Biochemist: What surface does this nanobody cover on its target, a dinitrogenase iron-molybdenum cofactor biosynthesis domain-containing protein from Bacteroidia?

The target sequence: MKVAIPSDDRVTITQRTGQSKGFMVYEVENNSVIYAEYRVNTQKEHDETEEHSHAQIIELLNDVDILLVAAIGKYMKKDIEQSNLKFQLVQGEKSLTQIIDNFIKSH

The starting nanobody: EVQLVESGGGLVQPGGSLRLSCAASGGTFSYSVMGWFRQAPGKEREFVAAIDVSNGVTAYADSVKGRFTISADNSKNTAYLQMNSLKPEDTAVYYCAKLGLRYGFDWGQGTLVTVSS

The two are predicted to dock like this:
């Protein structure tokens, strides 16, 4: 399963998902992270309306099963619900390493 | 093959300090995210600290902020955890973790820290 977390710095979660510079994408297998990469959200900067930004993020994450977010606006939530991408709110955690470790332990 | 060797654990009194080291061999250190986790007896593993070696950005668990400092030395392929103002609840086995580009987590074998009077 592939899990994404928005981040500008590979260490901390971005609070505004639609404004994130990129996404860490983890592949989780047998309660373990077996692969990770950072996907940059910069190839679409010239067309940065909020609605186009949501669609481009969903396409960037087209192979991702779940997006873990600190917050999500109602329009981004609606766009995700119309796609194959799922999301989950994470509470209080700021570190990507903490977030993915907590996710693995609960799933 | 990546190998991580932790050192620096031991017995220390409350209020004391220890410095943990994690020497990494194999793989690329300079573009990794290094982290420390801990596991106390009967508890789940918990996150302690992380650093992106490439840019120096750090994150800490709330329970250690202001007391612990993570750092990395590229010339030695080593991450450090400086632990100050230690409390009995910091007693745990401390594990180093490395997340490299295009690889999952690698884990060390752990070093025991005991904080007791």
């Amino acid at each position: 399963m592939k899990v994404a977390i928005p981040s500008d710095d590979r260490v901390t979660i971005t609070q505004r998902t639609g404004q994130s510079k990129g996404f860490m994408v983890y592949e989780v297998e047998n309660n373990s992270v077996i692969y990770a990469e950072y996907r940059v959200n910069t190839q679409k900067e010239h067309d940065e309306t909020e609605e186009h930004s949501h669609a481009q993020i969903i396409e960037l994450l087209n192979d991702v099963d779940i997006l873990l977010v600190a917050a999500i606006g109602k329009y981004m939530k609606k766009d995700i619900e119309q796609s194959n991408l799922k999301f989950q709110l994470v509470q209080g955690e700021k570190s990507l390493t903490q977030i993915i470790d907590n996710f693995i332990k609960s799933h | 093959e990546v190998q991580l060797v932790e050192s620096g654990g031991g017995l220390v009194q409350p209020g004391g300090s220890l410095r943990l080291s994690c020497a990494a061999s194999g793989g690329t250190f300079s573009y990794s995210v290094m982290g420390w986790f801990r596991q106390a007896p009967g508890k789940e593993r918990e996150f302690v600290a992380a650093i992106d070696v490439s840019n120096g950005v750090t994150a800490y668990a709330d329970s250690v902020k202001g007391r612990f400092t993570i750092s990395a030395d590229n010339s030695k392929n080593t991450a450090y955890l400086q632990m100050n103002s230690l409390k009995p609840e910091d007693t745990a086995v401390y594990y180093c973790a490395k997340l490299g580009l295009r690889y999952g987590f690698d884990w060390g074998q752990g070093t025991l820290v005991t904080v007791s009077s």

Structural biologist: CDR2 lies over the target's loop around Arg10, CDR3 follows its strand from Val33 to Ala36, and the framework meets its helix from Thr97 to Lys105. Numbering is sequential along each chain, without an antibody scheme. These structures and binding effects are model predictions, so experiments might disagree.

Biochemist: The first step changes the binder's Thr58 to Val in CDR2, and Gly100 to Val and Gly104 to Asn in CDR3. Thr58 grazes target Val11 and Thr12, Gly100 grazes Ala36, and Gly104 makes a backbone hydrogen bond with Ile34. Will the target be bound less tightly?

Structural biologist: Yes, less tightly, by prediction. No reliable pose emerges. Losing two glycines may restrict CDR3, but no substitution is isolated.

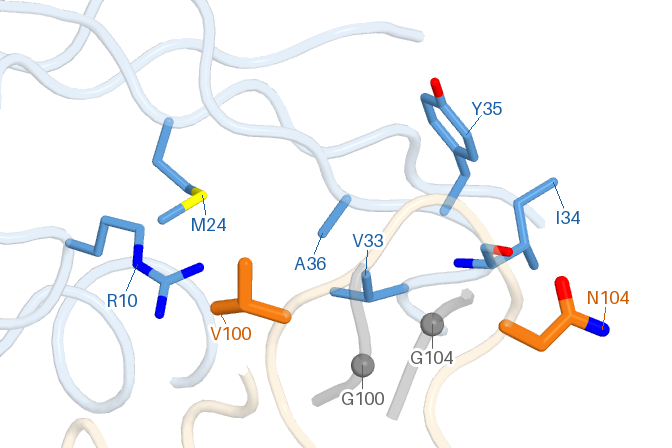
Gly104 to Asn and Gly100 to Val near target Arg10 and Val33 to Ala36, with old side chains gray, new ones orange and target residues blue. Dashes in these pictures mark polar contacts in a single prediction; a bond that most other predictions lack is treated as absent in the text.

Biochemist: Take Asp52 to Leu, Ala59 to Pro, Tyr103 to Leu and Gly104 to Val. On the target, Asp52 rests against Val11, Ala59 against Ser95, Tyr103 skims Ile34 to Ala36, and Gly104 bonds to Ile34. Does this variant bind more tightly than the running best?

Structural biologist: No, less tightly in the model. Its placement is uncertain. Proline or branched valine could strain the backbone, though any of the four might contribute.

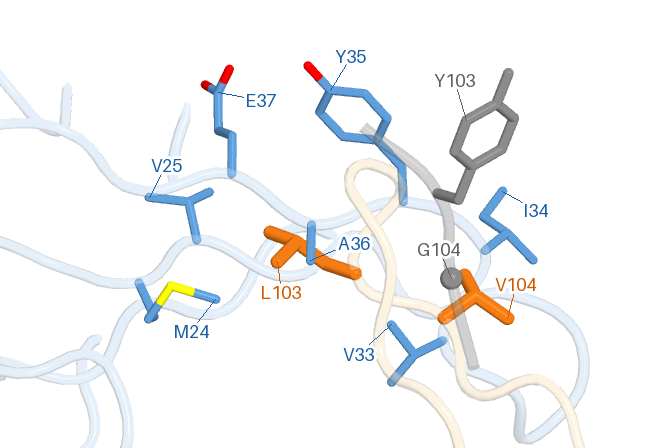
Tyr103 to Leu and Gly104 to Val, overlaid on the earlier pose, beside target Val33 to Glu37.

Biochemist: Now Tyr103 to Arg alone, replacing that ring which skims the target strand. Weaker or stronger?

Structural biologist: Stronger, as predicted, and it becomes the running best. Arg103 makes a backbone hydrogen bond with target Ala36. Perhaps a flexible polar side chain lets CDR3 settle against the strand.

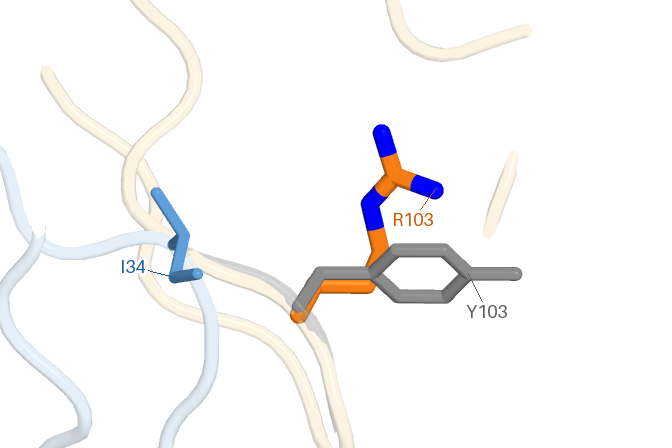
Tyr103 to Arg near target Ile34.

Biochemist: CDR3's Leu101 just brushes target Arg10 and Ala36. Would you expect Leu101 to Phe to loosen the hold?

Structural biologist: No, the predicted hold is about unchanged. The ring finds no lasting contact, so it apparently adds nothing here. Leucine stays.

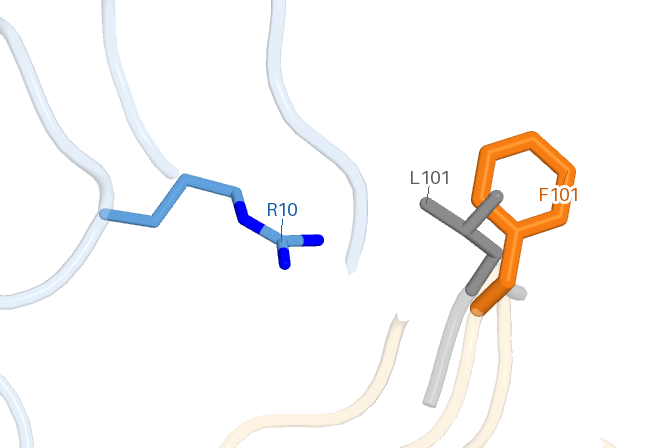
Leu101 to Phe near target Arg10.

Biochemist: Arg103 has that backbone bond with target Ala36. Will binding be less tight after Arg103 to Gln?

Structural biologist: No, about equally tight in the prediction. Glutamine keeps the bond, suggesting that the positive charge is dispensable. We retain arginine.

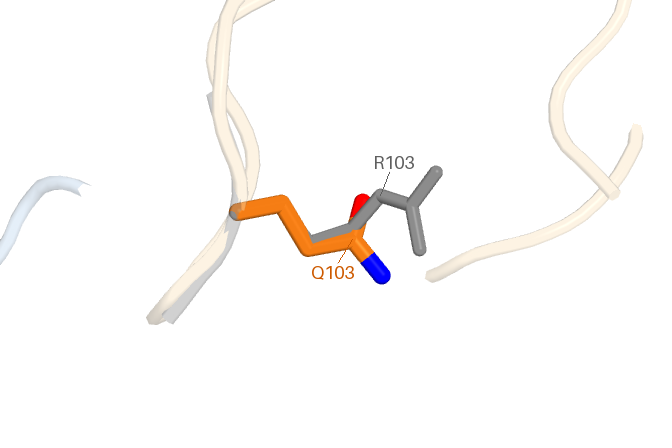
Arg103 to Gln, with no target residue close enough to draw.

Biochemist: Consider Tyr31 to Ile, Asn55 to Asp and Gly104 to Leu. In CDR1, Tyr31's backbone bonds to target Arg10. Asn55 grazes target Asp9, and Gly104 now lies lightly along Val33 to Ala36. Does this variant bind more tightly?

Structural biologist: No, it is predicted to bind far less tightly, and has no dependable pose. Leucine may crowd the strand, or Asp55 may repel target Asp9.

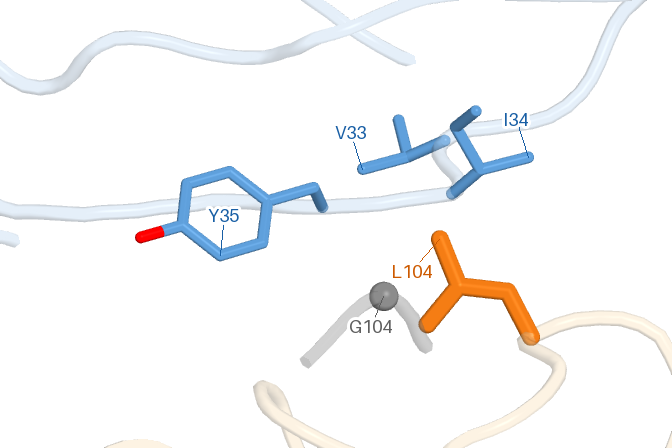
Gly104 to Leu, overlaid on the earlier pose, beside target Val33, Ile34 and Tyr35.

Biochemist: In the running best, Asp52 forms a salt bridge with target Arg10 and touches Val11. Weaker or stronger with Asp52 to Tyr?

Structural biologist: Much weaker, the model says, with no trustworthy pose. Tyrosine removes Arg10's negative partner and adds bulk, and both probably matter.

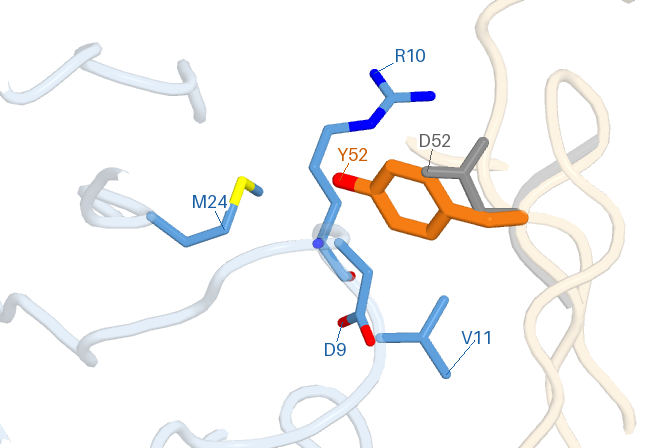
Asp52 to Tyr, overlaid on the earlier pose, near target Asp9, Arg10 and Val11.

Biochemist: CDR2's Ala50 makes only glancing contact with target Val11 and Thr97. Would Ala50 to Leu loosen the hold?

Structural biologist: Yes, the predicted hold loosens greatly, and the binder cannot be placed reliably. Light contact need not mean spare room, and leucine probably doesn't fit.

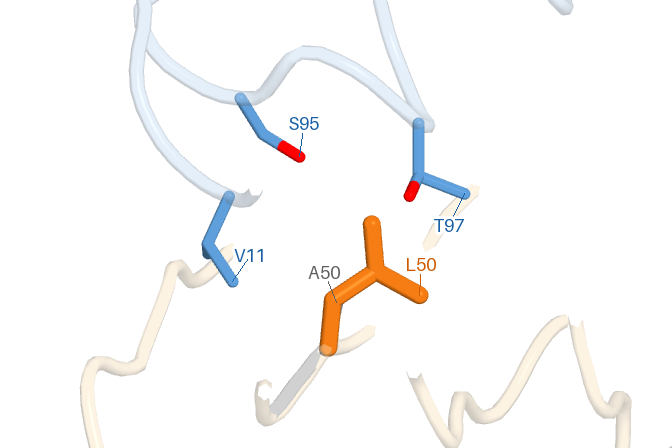
Ala50 to Leu, overlaid on the earlier pose, near target Val11, Ser95 and Thr97.

Biochemist: Next come Ser32 to Ala, Arg102 to Tyr and Arg103 to Ile. Ser32 brushes target Arg10, Arg102 leans on Tyr35, and both arginines bond to Ala36 through the backbone. Will the target be bound less tightly?

Structural biologist: Yes, less tightly, as computed. Ala32 still brushes Arg10. Tyr102 keeps its bond and adds target Glu37, and the binder's Phe105 gains Ile100. But Ile103 loses its bond, which may outweigh those gains.

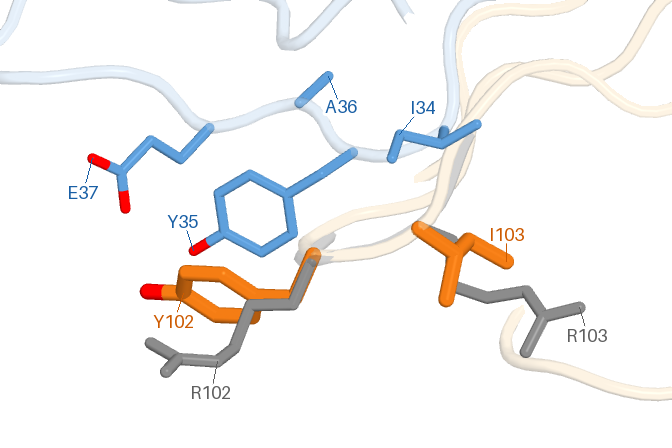
Arg102 to Tyr and Arg103 to Ile along target Ile34 to Glu37.

Biochemist: Take Gly104 to Lys alone, where glycine lightly touches target Val33 to Ala36. Does it bind more tightly than the running best?

Structural biologist: No, far less tightly by prediction, with no credible pose. Asparagine, valine and leucine here also accompanied losses, so this position probably needs glycine's size or backbone freedom.

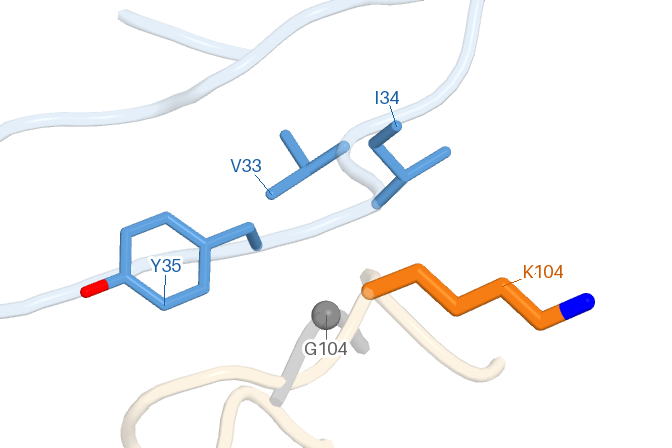
Gly104 to Lys beside target Val33, Ile34 and Tyr35.

Biochemist: Tyr31 hydrogen bonds to target Arg10 through its backbone. Weaker or stronger with Tyr31 to Glu?

Structural biologist: Neither, in the model, so tyrosine stays. Glu31 keeps the backbone bond but forms no salt bridge. Being near an arginine is apparently not enough.

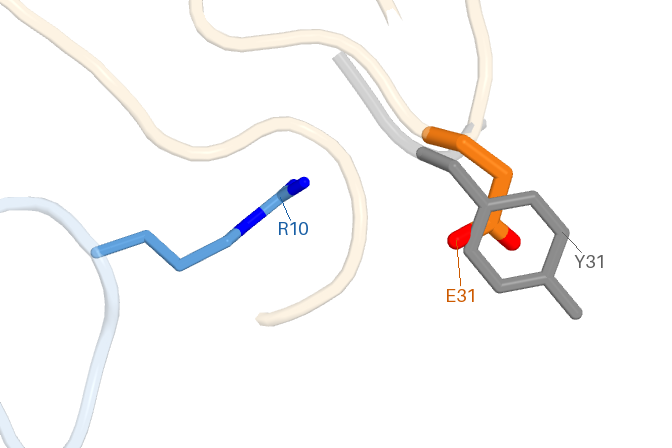
Tyr31 to Glu near target Arg10.

Biochemist: Now Tyr31 to Phe, Ser32 to Val, Asn55 to Ser and Phe105 to Val. Tyr31 bonds to target Arg10, Ser32 brushes it, and Asn55 grazes Asp9. CDR3's Phe105 sits against target Val33 and Thr97. Would you expect a looser hold?

Structural biologist: Yes, a much looser one is predicted, without a settled pose. Valine at 105 may leave a hydrophobic gap between strand and helix, though three other substitutions cloud that reading.

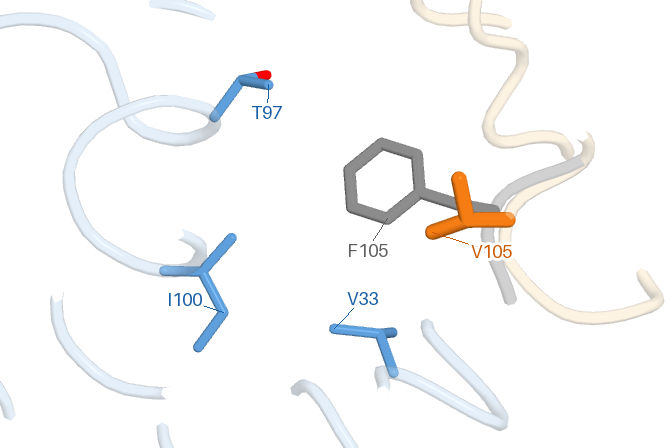
Phe105 to Val, overlaid on the earlier pose, near target Val33, Thr97 and Ile100.

Biochemist: The binder's own Val33 touches target Arg10, Asp52 bridges to Arg10 and touches Val11, and Val57 covers Asp9 and Val11. Will binding be less tight after Val33 to Leu, Asp52 to Ala and Val57 to Thr?

Structural biologist: Yes, far less tight as modelled, and the pose is unreliable. Alanine cannot make the salt bridge, which is a plausible cause.

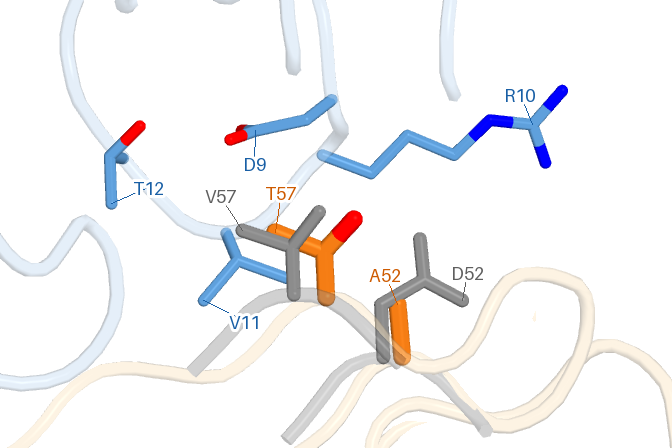
Val57 to Thr and Asp52 to Ala beside target Asp9 to Thr12.

Biochemist: Combine Asp52 to Tyr, Val57 to Leu, Arg102 to Met and Phe105 to Val. On the target, the old residues meet Arg10 and Val11, Asp9 and Val11, Tyr35 and Ala36, and Val33 and Thr97, respectively. Does this variant bind more tightly?

Structural biologist: No, predicted binding is far weaker, with no convincing pose. Asp52 to Tyr does that alone, so we learn little about the others.

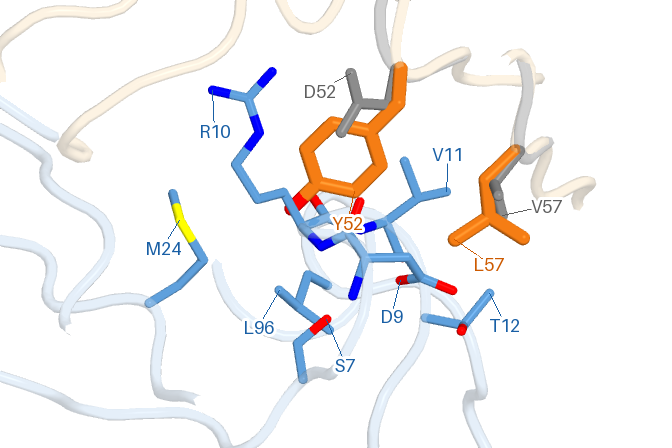
Asp52 to Tyr and Val57 to Leu, overlaid on the earlier pose, near target Asp9 to Thr12.

Biochemist: In CDR3, take Gly100 to Glu, Leu101 to Phe and Arg102 to Gly. Gly100 grazes target Ala36, Leu101 brushes Arg10 and Ala36, and Arg102 leans on Tyr35 while bonding to Ala36. Weaker or stronger?

Structural biologist: Much stronger by prediction, so all three enter the running best. Glu100 has no lasting contact, Gly102 keeps the backbone bond, and Phe101 now lies against target Arg10 and Met24. The binder's Ser54 gains a hydrogen bond to Arg10, Asn55 one to Asp9's backbone, and Leu99 reaches Tyr26. Meanwhile its Tyr31 and Val33 let go of Arg10, and Asp52 leaves Val11. Phe101 alone makes little difference, so its new neighbours may let the loop shift and seat the ring.

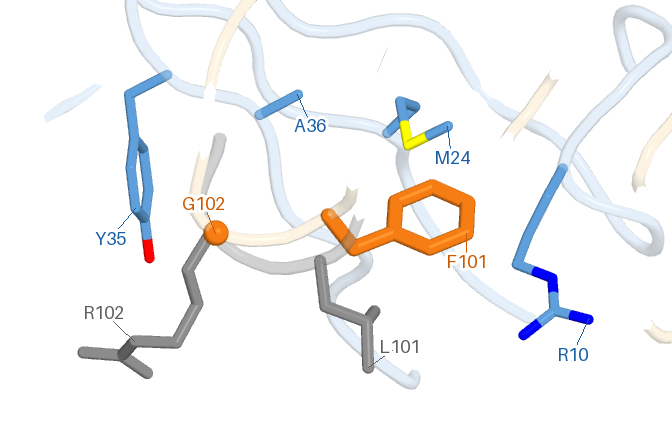
Arg102 to Gly and Leu101 to Phe near target Arg10, Met24, Tyr35 and Ala36.

Biochemist: Asp52 bridges to target Arg10, Val57 covers Asp9 and Val11, and Phe101 meets Arg10 and Met24. Would Asp52 to Glu, Val57 to Thr and Phe101 to Trp loosen the hold?

Structural biologist: Yes, greatly, in the prediction. Glu52 touches Arg10 and Val11 without a salt bridge, Trp101 keeps only Arg10, and Ser54 loses its bond. Thr57 keeps valine's contacts. The larger side chains may disturb the fit around Arg10.

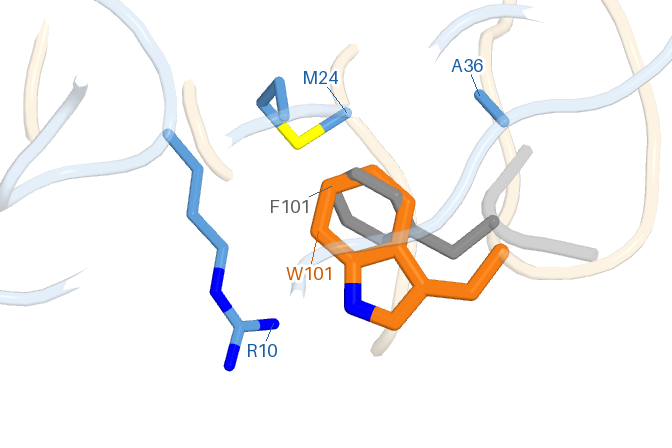
Phe101 to Trp near target Arg10, Met24 and Ala36.

Biochemist: Now Ser54 to Glu, Asn55 to Leu, Val57 to Thr and Phe105 to Trp. Ser54 bonds to target Arg10, Asn55 to Asp9's backbone, and Val57 covers Asp9 and Val11. Phe105 has a backbone bond with target Val33 and touches it, Thr97 and Ile100. Will the target be bound less tightly?

Structural biologist: No, more tightly, as computed, and all four are carried forward. Glu54 forms a salt bridge with Arg10, which Asp52 now also presses against. Leu55 covers Asp9 and Arg10, and Thr57 takes over the bond to Asp9's backbone. Trp105 keeps its Val33 and Ile100 contacts, trading Thr97 for Asp101 and Ile104. Added charge pairing and broader helix coverage could both help, but their shares are unknown.

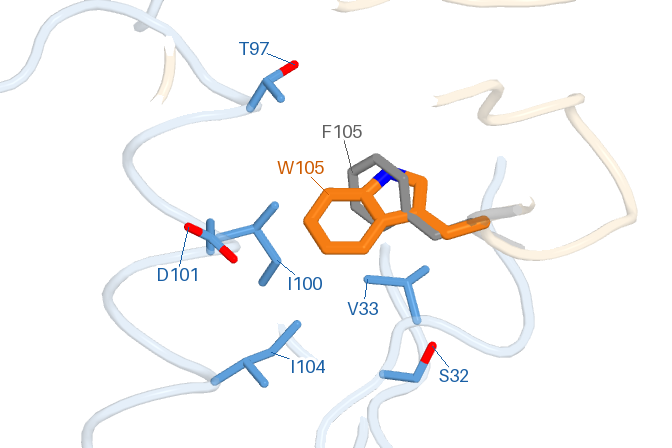
Phe105 to Trp near target Val33, Thr97, Ile100, Asp101 and Ile104.

Biochemist: Consider Ile51 to Phe, Thr57 to Ala, Phe101 to Trp and Gly102 to Tyr. On the target, Ile51 grazes Val11, Thr57 bonds to Asp9, Phe101 meets Arg10 and Met24, and Gly102 bonds to Ala36. Does this variant bind more tightly than the running best?

Structural biologist: No, it is expected to bind far less tightly. Ala57 still touches Asp9 but loses the hydrogen bond. The other contacts persist, and Tyr102 adds target Tyr35 and Glu37. The lost bond or a crowded CDR3 may contribute, but the contacts hardly explain so large a drop.

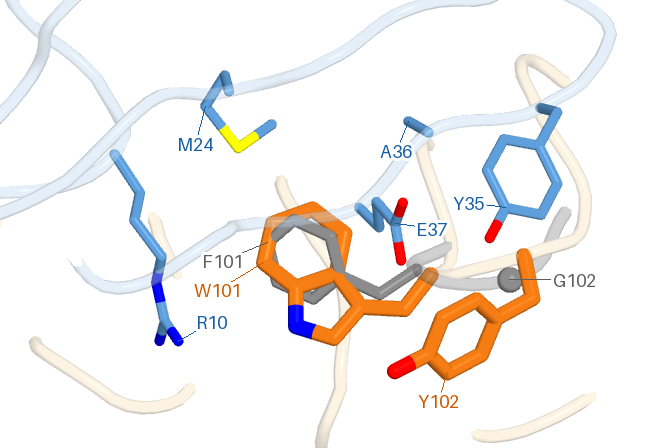
Phe101 to Trp and Gly102 to Tyr near target Arg10, Met24 and Tyr35 to Glu37.

Biochemist: Thr58 grazes target Val11 and Thr12, Ala59 rests on Val11 and Ser95, and Arg103 bonds to Ala36. Weaker or stronger with Thr58 to Leu, Ala59 to Ser and Arg103 to Asn?

Structural biologist: Neither, by prediction, so the running best stands. Leu58 stays peripheral, Asn103 keeps the backbone bond, and Ser59 gains a hydrogen bond to Ser95 while leaving Val11, possibly an even trade.

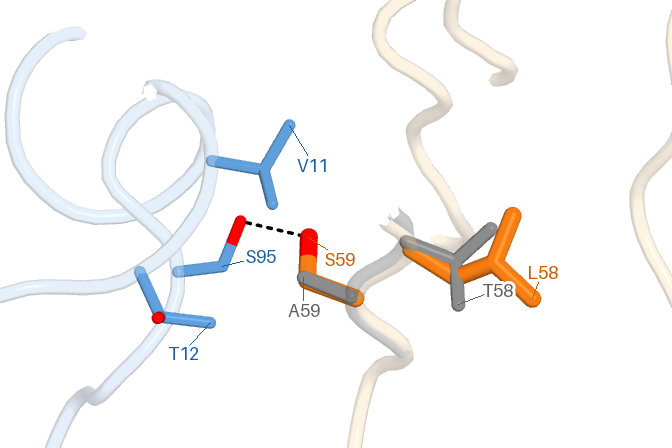
Ala59 to Ser and Thr58 to Leu near target Val11, Thr12 and Ser95.

Biochemist: Which design is best overall?

Structural biologist: The one with Glu54, Leu55, Thr57, Glu100, Phe101, Gly102, Arg103 and Trp105. It is predicted to bind far more tightly than the start, and its modelled interface is confident.

Its sequence: EVQLVESGGGLVQPGGSLRLSCAASGGTFSYSVMGWFRQAPGKEREFVAAIDVELGTTAYADSVKGRFTISADNSKNTAYLQMNSLKPEDTAVYYCAKLEFGRGWDWGQGTLVTVSS

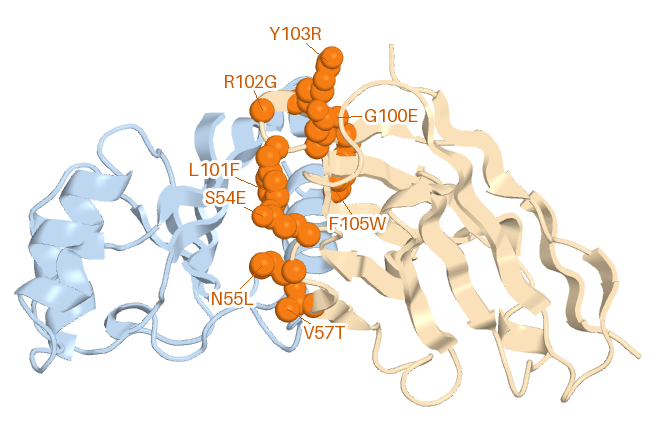
The final complex, with the target pale blue, the binder pale orange and side chains that differ from the start as orange spheres.

Biochemist: So what does this target want from a binder?

Structural biologist: The predictions favor surrounding target Arg10 with the acids Asp52 and Glu54 and the hydrophobic Leu55 and Phe101, with Thr57's hydroxyl bonding to target Asp9. Along the target strand, they favor backbone pairing by binder residues 102 to 105, with glycine at 102 and 104, a polar residue at 103, and a large aromatic at 105 reaching the helix. The framework's Phe37 and Phe47 cover that helix and Arg45 pairs with target Asp101, though no step varies them.

They argue against adding a side chain at 104, enlarging Ala50 or replacing Asp52. Valine at 105, tryptophan at 101 and tyrosine at 102 also look unfavorable, but that evidence comes only from combined substitutions.